Reading a nanobody interface through its mutants

The starting design is a 115-residue nanobody that rests its three CDR loops and part of its framework against a bacterial enzyme, N-acetylglucosaminyldiphosphoundecaprenol N-acetyl-beta-D-mannosaminyltransferase from Eubacteriales. Nothing here is measured: every structure and every effect on binding is computed.

Target sequence: MFTKLLKYNVFNGSKMELMEYIEKFPKVNIVSGNPEVLYNGLKDNLLLTSFTASRSVIIPDGIGTLLASKIVKVPIKEKIAGIEIMEDVIKKCSRENKPIYLLGAKQETLEGCKENLKRKYPEVNIAGSHNGYFDLENCEDIVCDIKESNAYALFVAMGAPKQDIFIARNMDILPCRVYMGVGGSFDVLAGKTKRAPKWMIELGLEWLYRVCKEPYRIKRLSSIPKFLLKVAEYNKK

Starting binder: QVQLQESGGGLVQAGGSLRLSCAVSGITVSTADMYWYRQAPGKQRELVAIINSAGFIYYADSAKGRFTISRDNTKNTVYLQMDNLKPEDTAVYYCNAVEAPYEYWGQGTQVTVSS

Predicted starting complex, target first:
């Protein structure tokens, strides 16, 4: 059910198996396990303790993570995209009348995301939202707003590492059951960025599609070689 | 059945030290994620320190360099050694344990630092 990469246990199963697995938790942090996120965890003790905590489930959300699993000879069977899990959680919340909270992105992106989610899932209850432009050190009002919303699921779209730091600092004092850092997923749901064609996603080329659409993302590519080298060094022990 | 009992709080002068203890029964501290939180009057509860089930340790910026979290597996107890205390450290300090899927809180212990 898990592949060990560095100090992390990364989920190794289908999306259906993941959704069943997280049902065991009264409170869970679903971590986007791409090379950038996992490498950031090695540099920040808060993130390391969060990502290795018993309530964190790391999903294989990147081709670099799948490549790393082959290096350790316990290959991950299926890449699990964070946006797909986000939508699966939202579908479940809509069916069960459980509210969600959307934290992150620019205000206009957030509003577009809310509109499109309501169109796609008419029963969805978005109990609250806030854009991602605030100081992590001075966000007590936002934490209070999330508490008062009684949200079941909190989705945080502020990019790594900011989104994961917010969750790690606040998860124990917030009442939400599901916590998930979703990166640029609000932009995709708002229609501001399109996902790669399915054939590119199946071939592991979504990263190339995104770089072609948003060239400033080319800096994120450097995390893959750094991560793979780190995994190879750790595996030799 | 699971109980977390904090102790060791009290009144101390600025610059002094206190050692908080969290005695745990019903679960094993070495297999749980163990947390110290604090809450000052009129403020939200904030994280102070973590020692998780994997053995990794974290300190909040307000605690780094002054506080030390540790555990004694034979006594099933987690400690927070607080040195060089300041008046802004005045708060109720809470022990929290997570042994997934379950979470437990202690009742808290008052720490008051006089100037």
């Amino acid at each position: 059910m898990f592949t060990k990469l560095l100090k992390y246990n990364v989920f190794n199963g289908s999306k259906m198996e993941l959704m069943e697995y997280i049902e065991k938790f009264p409170k869970v942090n679903i971590v986007s396990g791409n090379p950038e996120v996992l490498y950031n965890g090695l540099k920040d003790n808060l993130l390391l303790t969060s990502f290795t905590a018993s309530r964190s489930v790391i999903i294989p959300d990147g081709i670099g993570t799948l490549l790393a699993s082959k290096i350790v000879k316990v290959p991950i069977k299926e890449k699990i995209a964070g946006i797909e899990i986000m939508e699966d959680v939202i579908k479940k919340c809509s069916r069960e009348n459980k509210p969600i909270y959307l934290l992150g992105a620019k205000q206009e992106t957030l509003e577009g995301c809310k509109e499109n989610l309501k169109r796609k899932y008419p029963e969805v209850n978005i109990a609250g939202s806030h854009n991602g432009y605030f100081d992590l050190e001075n966000c007590e009002d936002i934490v209070c707003d999330i508490k008062e919303s009684n949200a079941y699921a909190l989705f945080v779209a502020m990019g790594a590492p900011k989104q994961d730091i917010f969750i790690a600092r606040n998860m124990d004092i917030l009442p939400c059951r599901v916590y998930m850092g979703v990166g640029g997923s609000f932009d995709v749901l708002a229609g501001k960025t399109k996902r790669a064609p399915k054939w590119m996603i199946e071939l592991g080329l979504e990263w190339l599609y995104r770089v072609c659409k948003e060239p400033y993302r080319i800096k994120r590519l450097s995390s893959i070689p750094k991560f793979l080298l780190k995994v190879a060094e750790y595996n030799k022990k | 059945q699971v109980q977390l009992q904090e102790s060791g709080g009290g009144l101390v002068q600025a610059g002094g030290s206190l050692r908080l203890s969290c005695a745990v029964s019903g679960i094993t501290v070495s297999t749980a994620d163990m947390y110290w939180y604090r809450q000052a009057p009129g403020k939200q509860r904030e994280l102070v320190a973590i020692i998780n089930s994997a053995g990794f340790i974290y300190y909040a910026d307000s605690a780094k360099g002054r506080f030390t979290i540790s555990r004694d597996n034979t006594k099933n107890t987690v400690y927070l050694q607080m040195d060089n205390l300041k008046p802004e450290d005045t708060a109720v300090y809470y022990c929290n344990a997570v042994e997934a899927p379950y979470e437990y809180w202690g009742q808290g212990t008052q720490v008051t630092v006089s100037s």

Residues are numbered sequentially along each chain, not by an antibody scheme. The binder's CDR2 lies along a target helix bearing Asn45, Leu46, Leu48, Thr49 and Thr52. CDR1 meets the adjoining target loop at Ala53 and Ser54, while CDR3 covers the target's Ser54, Arg55, Phe25 and Pro26. The framework reaches the target's Asp172 and Ile173. Each mutant is built on the best design so far and compared with it. Substitutions are always in the binder.

Is binding up, down or flat after Phe56Asp? This CDR2 ring rests against the target's Lys7, Leu48, Thr49 and Thr52.

Prediction: Down. The mutant has no reliable placement on the target. Although Lys7 offers a positive partner, a carboxylate is probably costly to shield from water beside a leucine and two threonines.

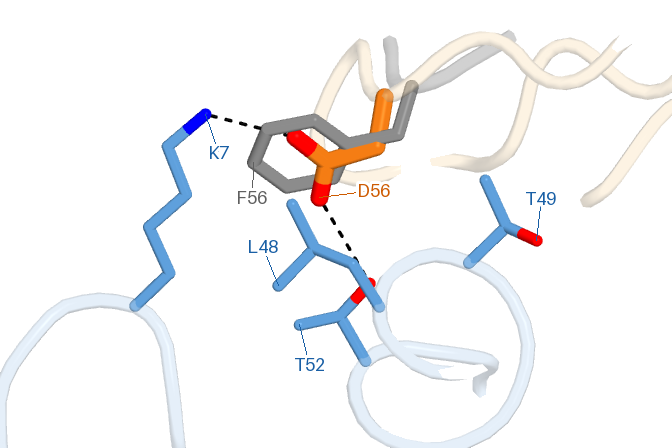
Phe56Asp beside the target's Lys7, Leu48, Thr49 and Thr52, with the old side chain gray, the new one orange and target residues blue. The close-ups each come from a single predicted structure, whose polar contacts are dashed; a bond that most other predictions lack is treated as absent in the text.

Do Asp33Tyr, Ala54Asn, Tyr58Glu and Pro101Trp leave binding better or worse? In CDR1, Asp33 touches the target's Ala53 and hydrogen-bonds to Ser54. In CDR2, Ala54 grazes target Thr52, and Tyr58 covers target Asn45, Leu46 and Thr49. CDR3's Pro101 meets target Pro26.

Prediction: Far worse. No clear binding arrangement emerges. Losing the aspartate's hydrogen bonds or the tyrosine's broad face could each hurt, but the effects cannot be separated.

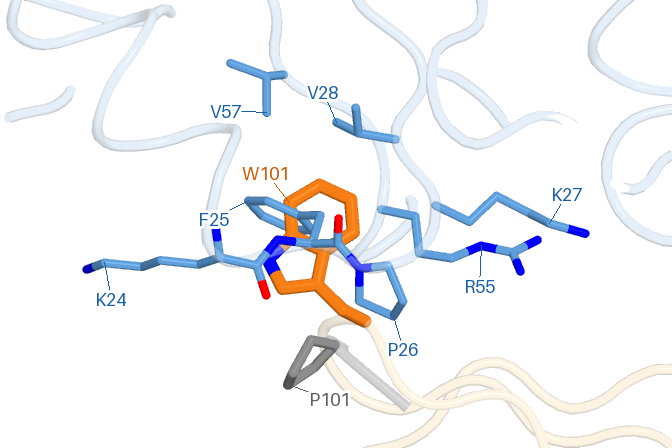
Pro101Trp, overlaid on the earlier design's pose, near the target's Lys24, Phe25 and Pro26.

With Thr31Ser, Val98Ala, Glu99Ala and Ala100Pro, does the binder attach better than before? Thr31 in CDR1 and Glu99 in CDR3 have no lasting contacts. Val98 leans on the target's Arg55, and Ala100 on its Phe25 and Ser54.

Prediction: No, about as before, so these are not kept. Ala98 still reaches Arg55, while Pro100 retains the old contacts and adds Arg55. The other two positions stay uninvolved, so the interface seems little changed.

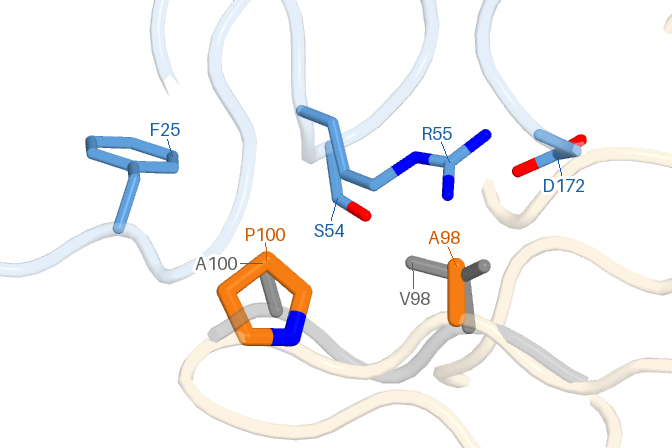
Ala100Pro and Val98Ala near the target's Phe25, Ser54 and Arg55.

If we swap in Asn52Ser, Ala54Ser, Phe56Asn and Val98Gly, does the binder hold on any differently? CDR2's Asn52 hydrogen-bonds to the target's Thr52 and Thr49 backbone. Ala54 and Phe56 sit by the same helix, and Val98 against target Arg55.

Prediction: Yes, it loses much of its hold. Its position becomes uncertain. Shrinking two helix-facing residues together may leave CDR2 poorly supported, though no single substitution can be blamed.

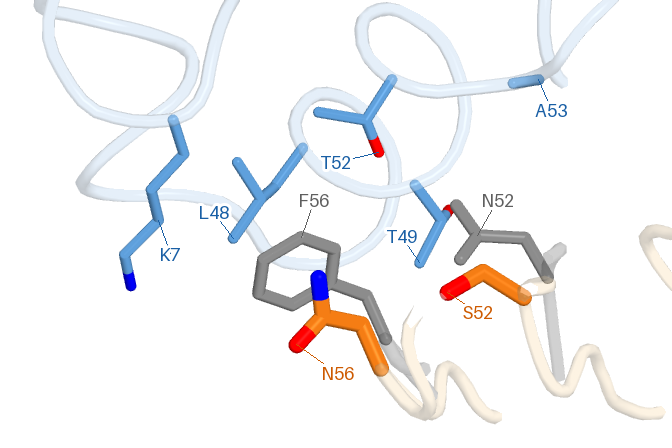
Phe56Asn and Asn52Ser, overlaid on the earlier design's pose, beside the target's Lys7, Leu48, Thr49 and Thr52.

How do Asp33Glu, Tyr35Glu, Phe56Ser and Tyr58Phe alter the interaction? Asp33 bonds to the target's Ser54, and nearby Tyr35 brushes its Ala53, Arg55 and Asp172. Phe56 and Tyr58 both cover the target helix.

Prediction: It is greatly diminished. No dependable complex forms in the model. Glu33 may be too long for the aspartate's bonds, and Glu35 could bring negative charge near Asp172, but the CDR2 changes may matter as much.

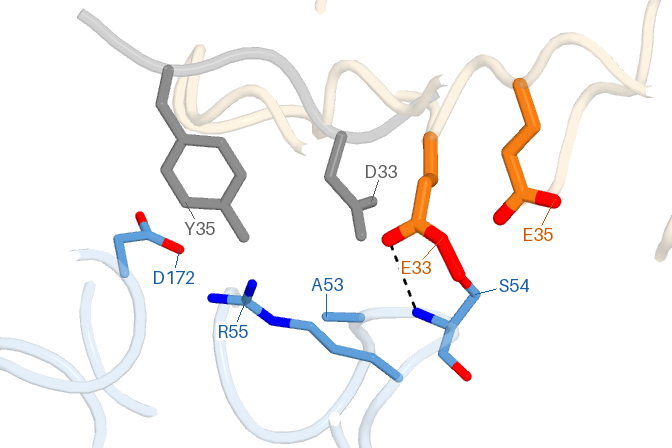
Asp33Glu and Tyr35Glu near the target's Ala53, Ser54, Arg55 and Asp172.

Up, down or flat after Ser53Ile, Phe56Asn, Glu99Ala and Ala100Gly? CDR2's Ser53 skims the target's Ser54, and Phe56 lies between its Lys7 and the helix. Glu99 has no steady partner, while Ala100 touches target Phe25 and Ser54.

Prediction: Up, and all four carry forward. Asn56 hydrogen-bonds to target Lys7 and Thr52 while staying against Leu48 and Thr49. Ile53 and Ala99 make only light contact. The backbones of Gly100 and Val98 now bond to target Ser54, and that of Ile57 to target Asn45. Glu103 also escapes a like-charge encounter with target Asp172. Glycine may let CDR3 settle closer, and a neutral amide seems to suit the partly polar helix, but credit belongs to the set.

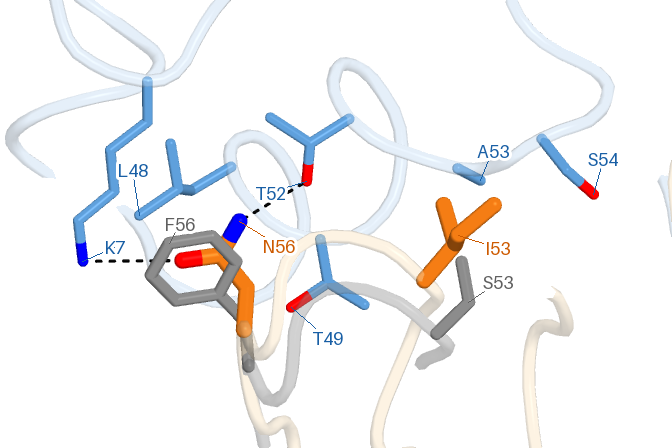
Phe56Asn and Ser53Ile near the target's Lys7, Thr49, Thr52 and Ser54.

Does Asn52His leave binding better or worse? Asn52 sits against the target's Thr49, bonding to its backbone and to Thr52.

Prediction: Far worse. The binder no longer has a well-defined seat. Histidine can also hydrogen-bond, but its rigid ring is probably too bulky this close to the helix.

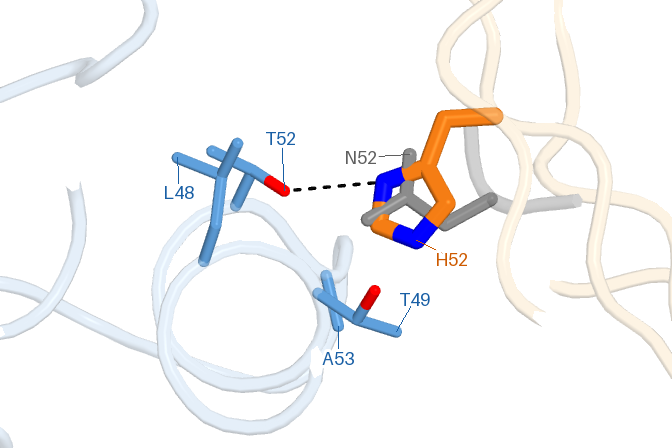
Asn52His facing the target's Leu48, Thr49, Thr52 and Ala53.

Does the binder attach better with Asn52Met, Asn56His, Pro101Val and Glu103Leu? Both asparagines hydrogen-bond to the target helix. In CDR3, Pro101 now only grazes the target's Lys24, Phe25 and Pro26, and Glu103 its Arg55.

Prediction: No, much less well. The docking is unresolved. Another larger residue at 52 fits the idea of crowding, although the other substitutions may contribute.

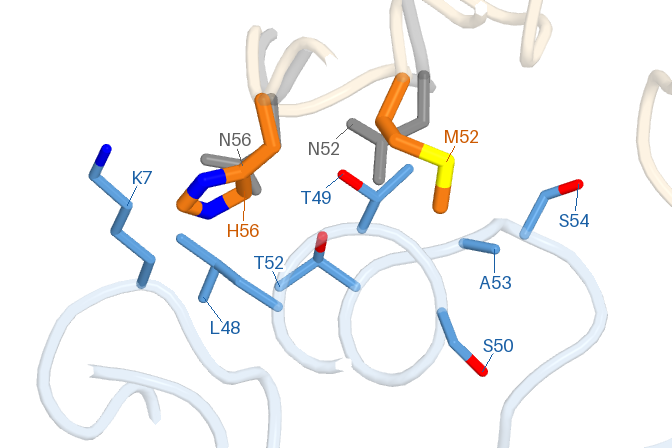
Asn52Met and Asn56His, overlaid on the earlier design's pose, by the target's Lys7, Leu48, Thr49 and Thr52.

Do Ile50Val and Asn52Thr change the binder's hold? Both CDR2 residues press on the target's Thr49, and Asn52 also supplies its hydrogen bonds to the helix.

Prediction: Yes, it holds on better, and both are kept. Val50 and Thr52 touch the helix only lightly. Asn56 trades its bonds to target Lys7 and Thr52 for bonds to Asn45 and Thr49. The bonds from position 52 thus appear dispensable, and the smaller pair may let CDR2 reseat itself.

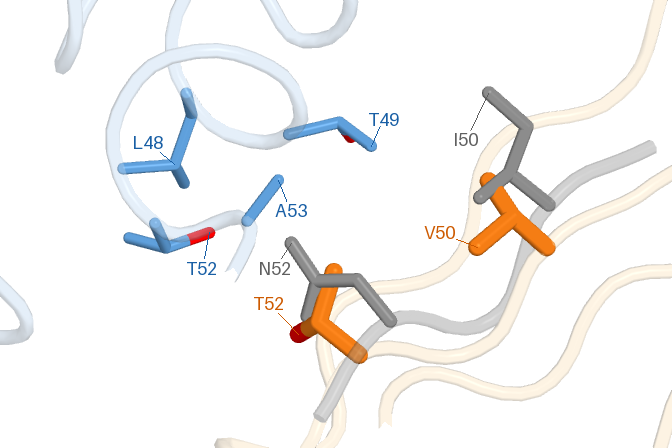
Asn52Thr and Ile50Val beside the target's Leu48, Thr49 and Thr52.

How do Val98Gln and Pro101Arg alter the interaction? Val98 bonds through its backbone to the target's Ser54 and leans on Arg55. Pro101 rests on the target's Lys24 and Phe25.

Prediction: It is greatly diminished. Gln98 keeps the backbone bond but loses Arg55. Arg101 keeps the proline's contacts yet places a positive charge near Lys24, so repulsion is a plausible contributor.

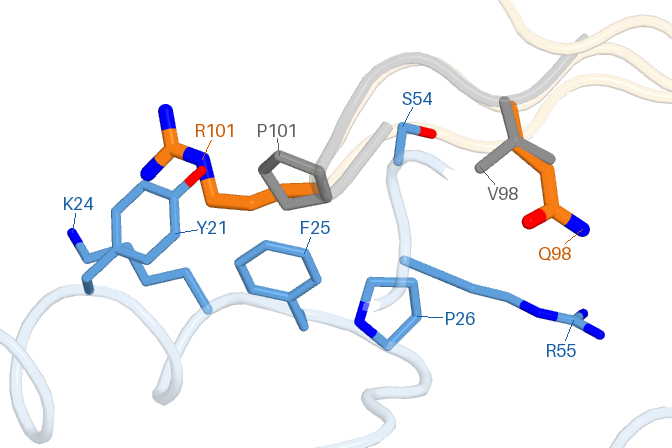
Pro101Arg and Val98Gln near the target's Lys24, Phe25, Ser54 and Arg55.

Up, down or flat after Ile57Arg and Pro101Ala? The backbone of Ile57 in CDR2 bonds to the target's Asn45, and Pro101 meets its Lys24 and Phe25.

Prediction: Sharply down. Arg57 preserves the backbone bond, while Ala101 touches Lys24 but loses Phe25. That small change hardly explains the drop. Proline may also brace the loop, or the arginine may carry a cost of its own.

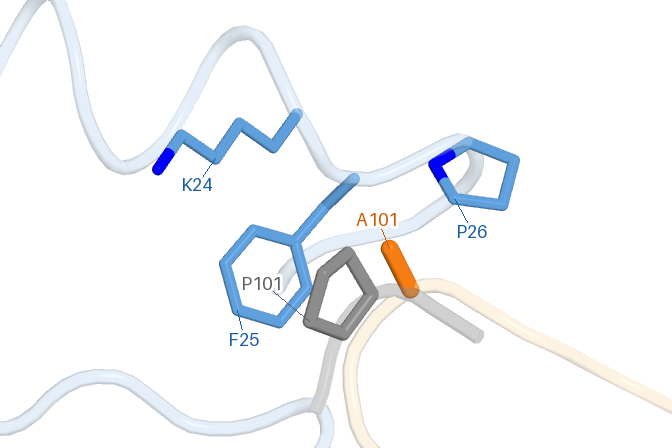
Pro101Ala beside the target's Lys24, Phe25 and Pro26.

Does Gly100Trp leave binding better or worse? This CDR3 glycine hydrogen-bonds through its backbone to the target's Ser54.

Prediction: Far worse. The model finds no convincing fit. Alanine and proline were accommodated here earlier, but an indole is much larger and probably pushes the loop away from Ser54.

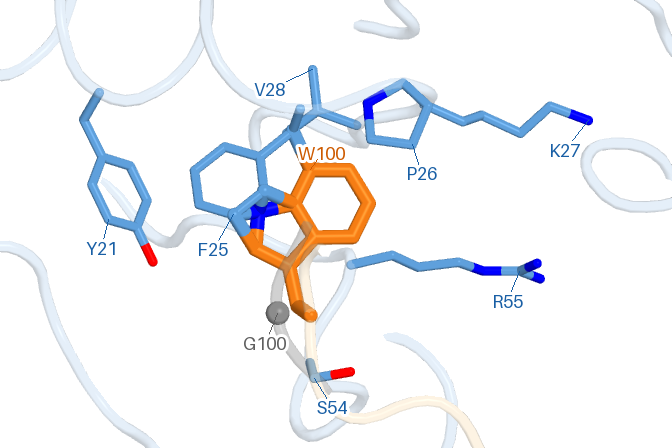
Gly100Trp among the target's Tyr21, Phe25, Pro26, Ser54 and Arg55.

With Val98Gly, does the binder attach better than before? The valine's side chain lies on the target's Arg55, and its backbone bonds to Ser54.

Prediction: Yes, it attaches better, and Gly98 stays. The Arg55 contact goes, but the Ser54 bond remains. Pro101 now reaches target Tyr21, and framework Gln44 bonds to the backbone of target Ile173. Extra room or flexibility may allow a closer fit. This substitution also appeared in an earlier losing mutant, so its companions or that background probably mattered.

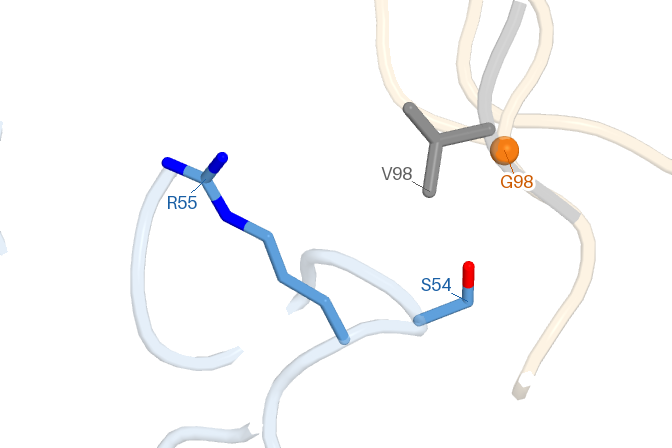
Val98Gly next to the target's Ser54 and Arg55.

If we swap in Tyr35Phe, Ile57Asp, Tyr58Lys and Gly100Ala, is the hold any different? Tyr35 brushes the target's Ala53 and Arg55, while Tyr58 covers its Leu46 and Thr49. The backbones of Ile57 and Gly100 bond to target Asn45 and Ser54, respectively.

Prediction: Yes, it is far weaker. No trustworthy orientation remains. Charged residues may be a poor replacement for a ring and its nonpolar neighbour beside Leu46, though the cause is not isolated.

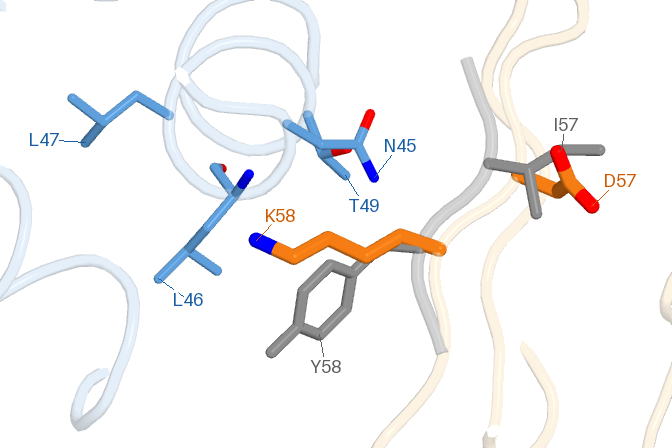
Tyr58Lys and Ile57Asp, overlaid on the earlier design's pose, near the target's Asn45, Leu46 and Thr49.

The best design overall carries Ile50Val, Asn52Thr, Ser53Ile, Phe56Asn, Val98Gly, Glu99Ala and Ala100Gly. It is predicted to bind far better than the start, with a confidently modelled interface.

Final binder: QVQLQESGGGLVQAGGSLRLSCAVSGITVSTADMYWYRQAPGKQRELVAVITIAGNIYYADSAKGRFTISRDNTKNTVYLQMDNLKPEDTAVYYCNAGAGPYEYWGQGTQVTVSS

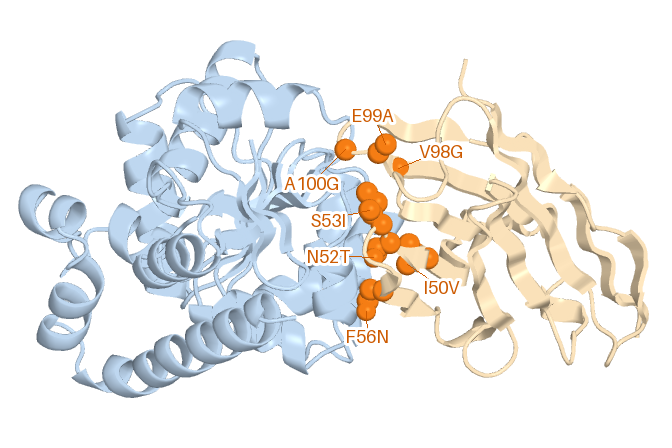
The final complex, with the target pale blue, the binder pale orange and side chains that differ from the start as orange spheres.

Against this target, the predictions favor compact residues and backbone hydrogen bonds. The target's Ser54 is the hub, engaged by the binder's Asp33 and the backbones of glycines 98 and 100. Along the target helix, the favored arrangement is valine at binder position 50, threonine at 52 and a neutral asparagine at 56, with the backbone of Ile57 bonded to target Asn45 and Tyr58 covering target Leu46 and Thr49. Pro101 supplies a nonpolar ring against the target's Tyr21, Lys24 and Phe25. In the framework, Tyr37 bonds to target Asp172, and Gln44 to target Lys147 and Ile173.

The clearest things to avoid, by prediction, are bulk at binder positions 52 and 100 and negative charge at 56. Positive charge near target Lys24 and replacements of Asp33, Ile57, Tyr58 or Pro101 also look unfavorable, though that evidence comes only from combined substitutions.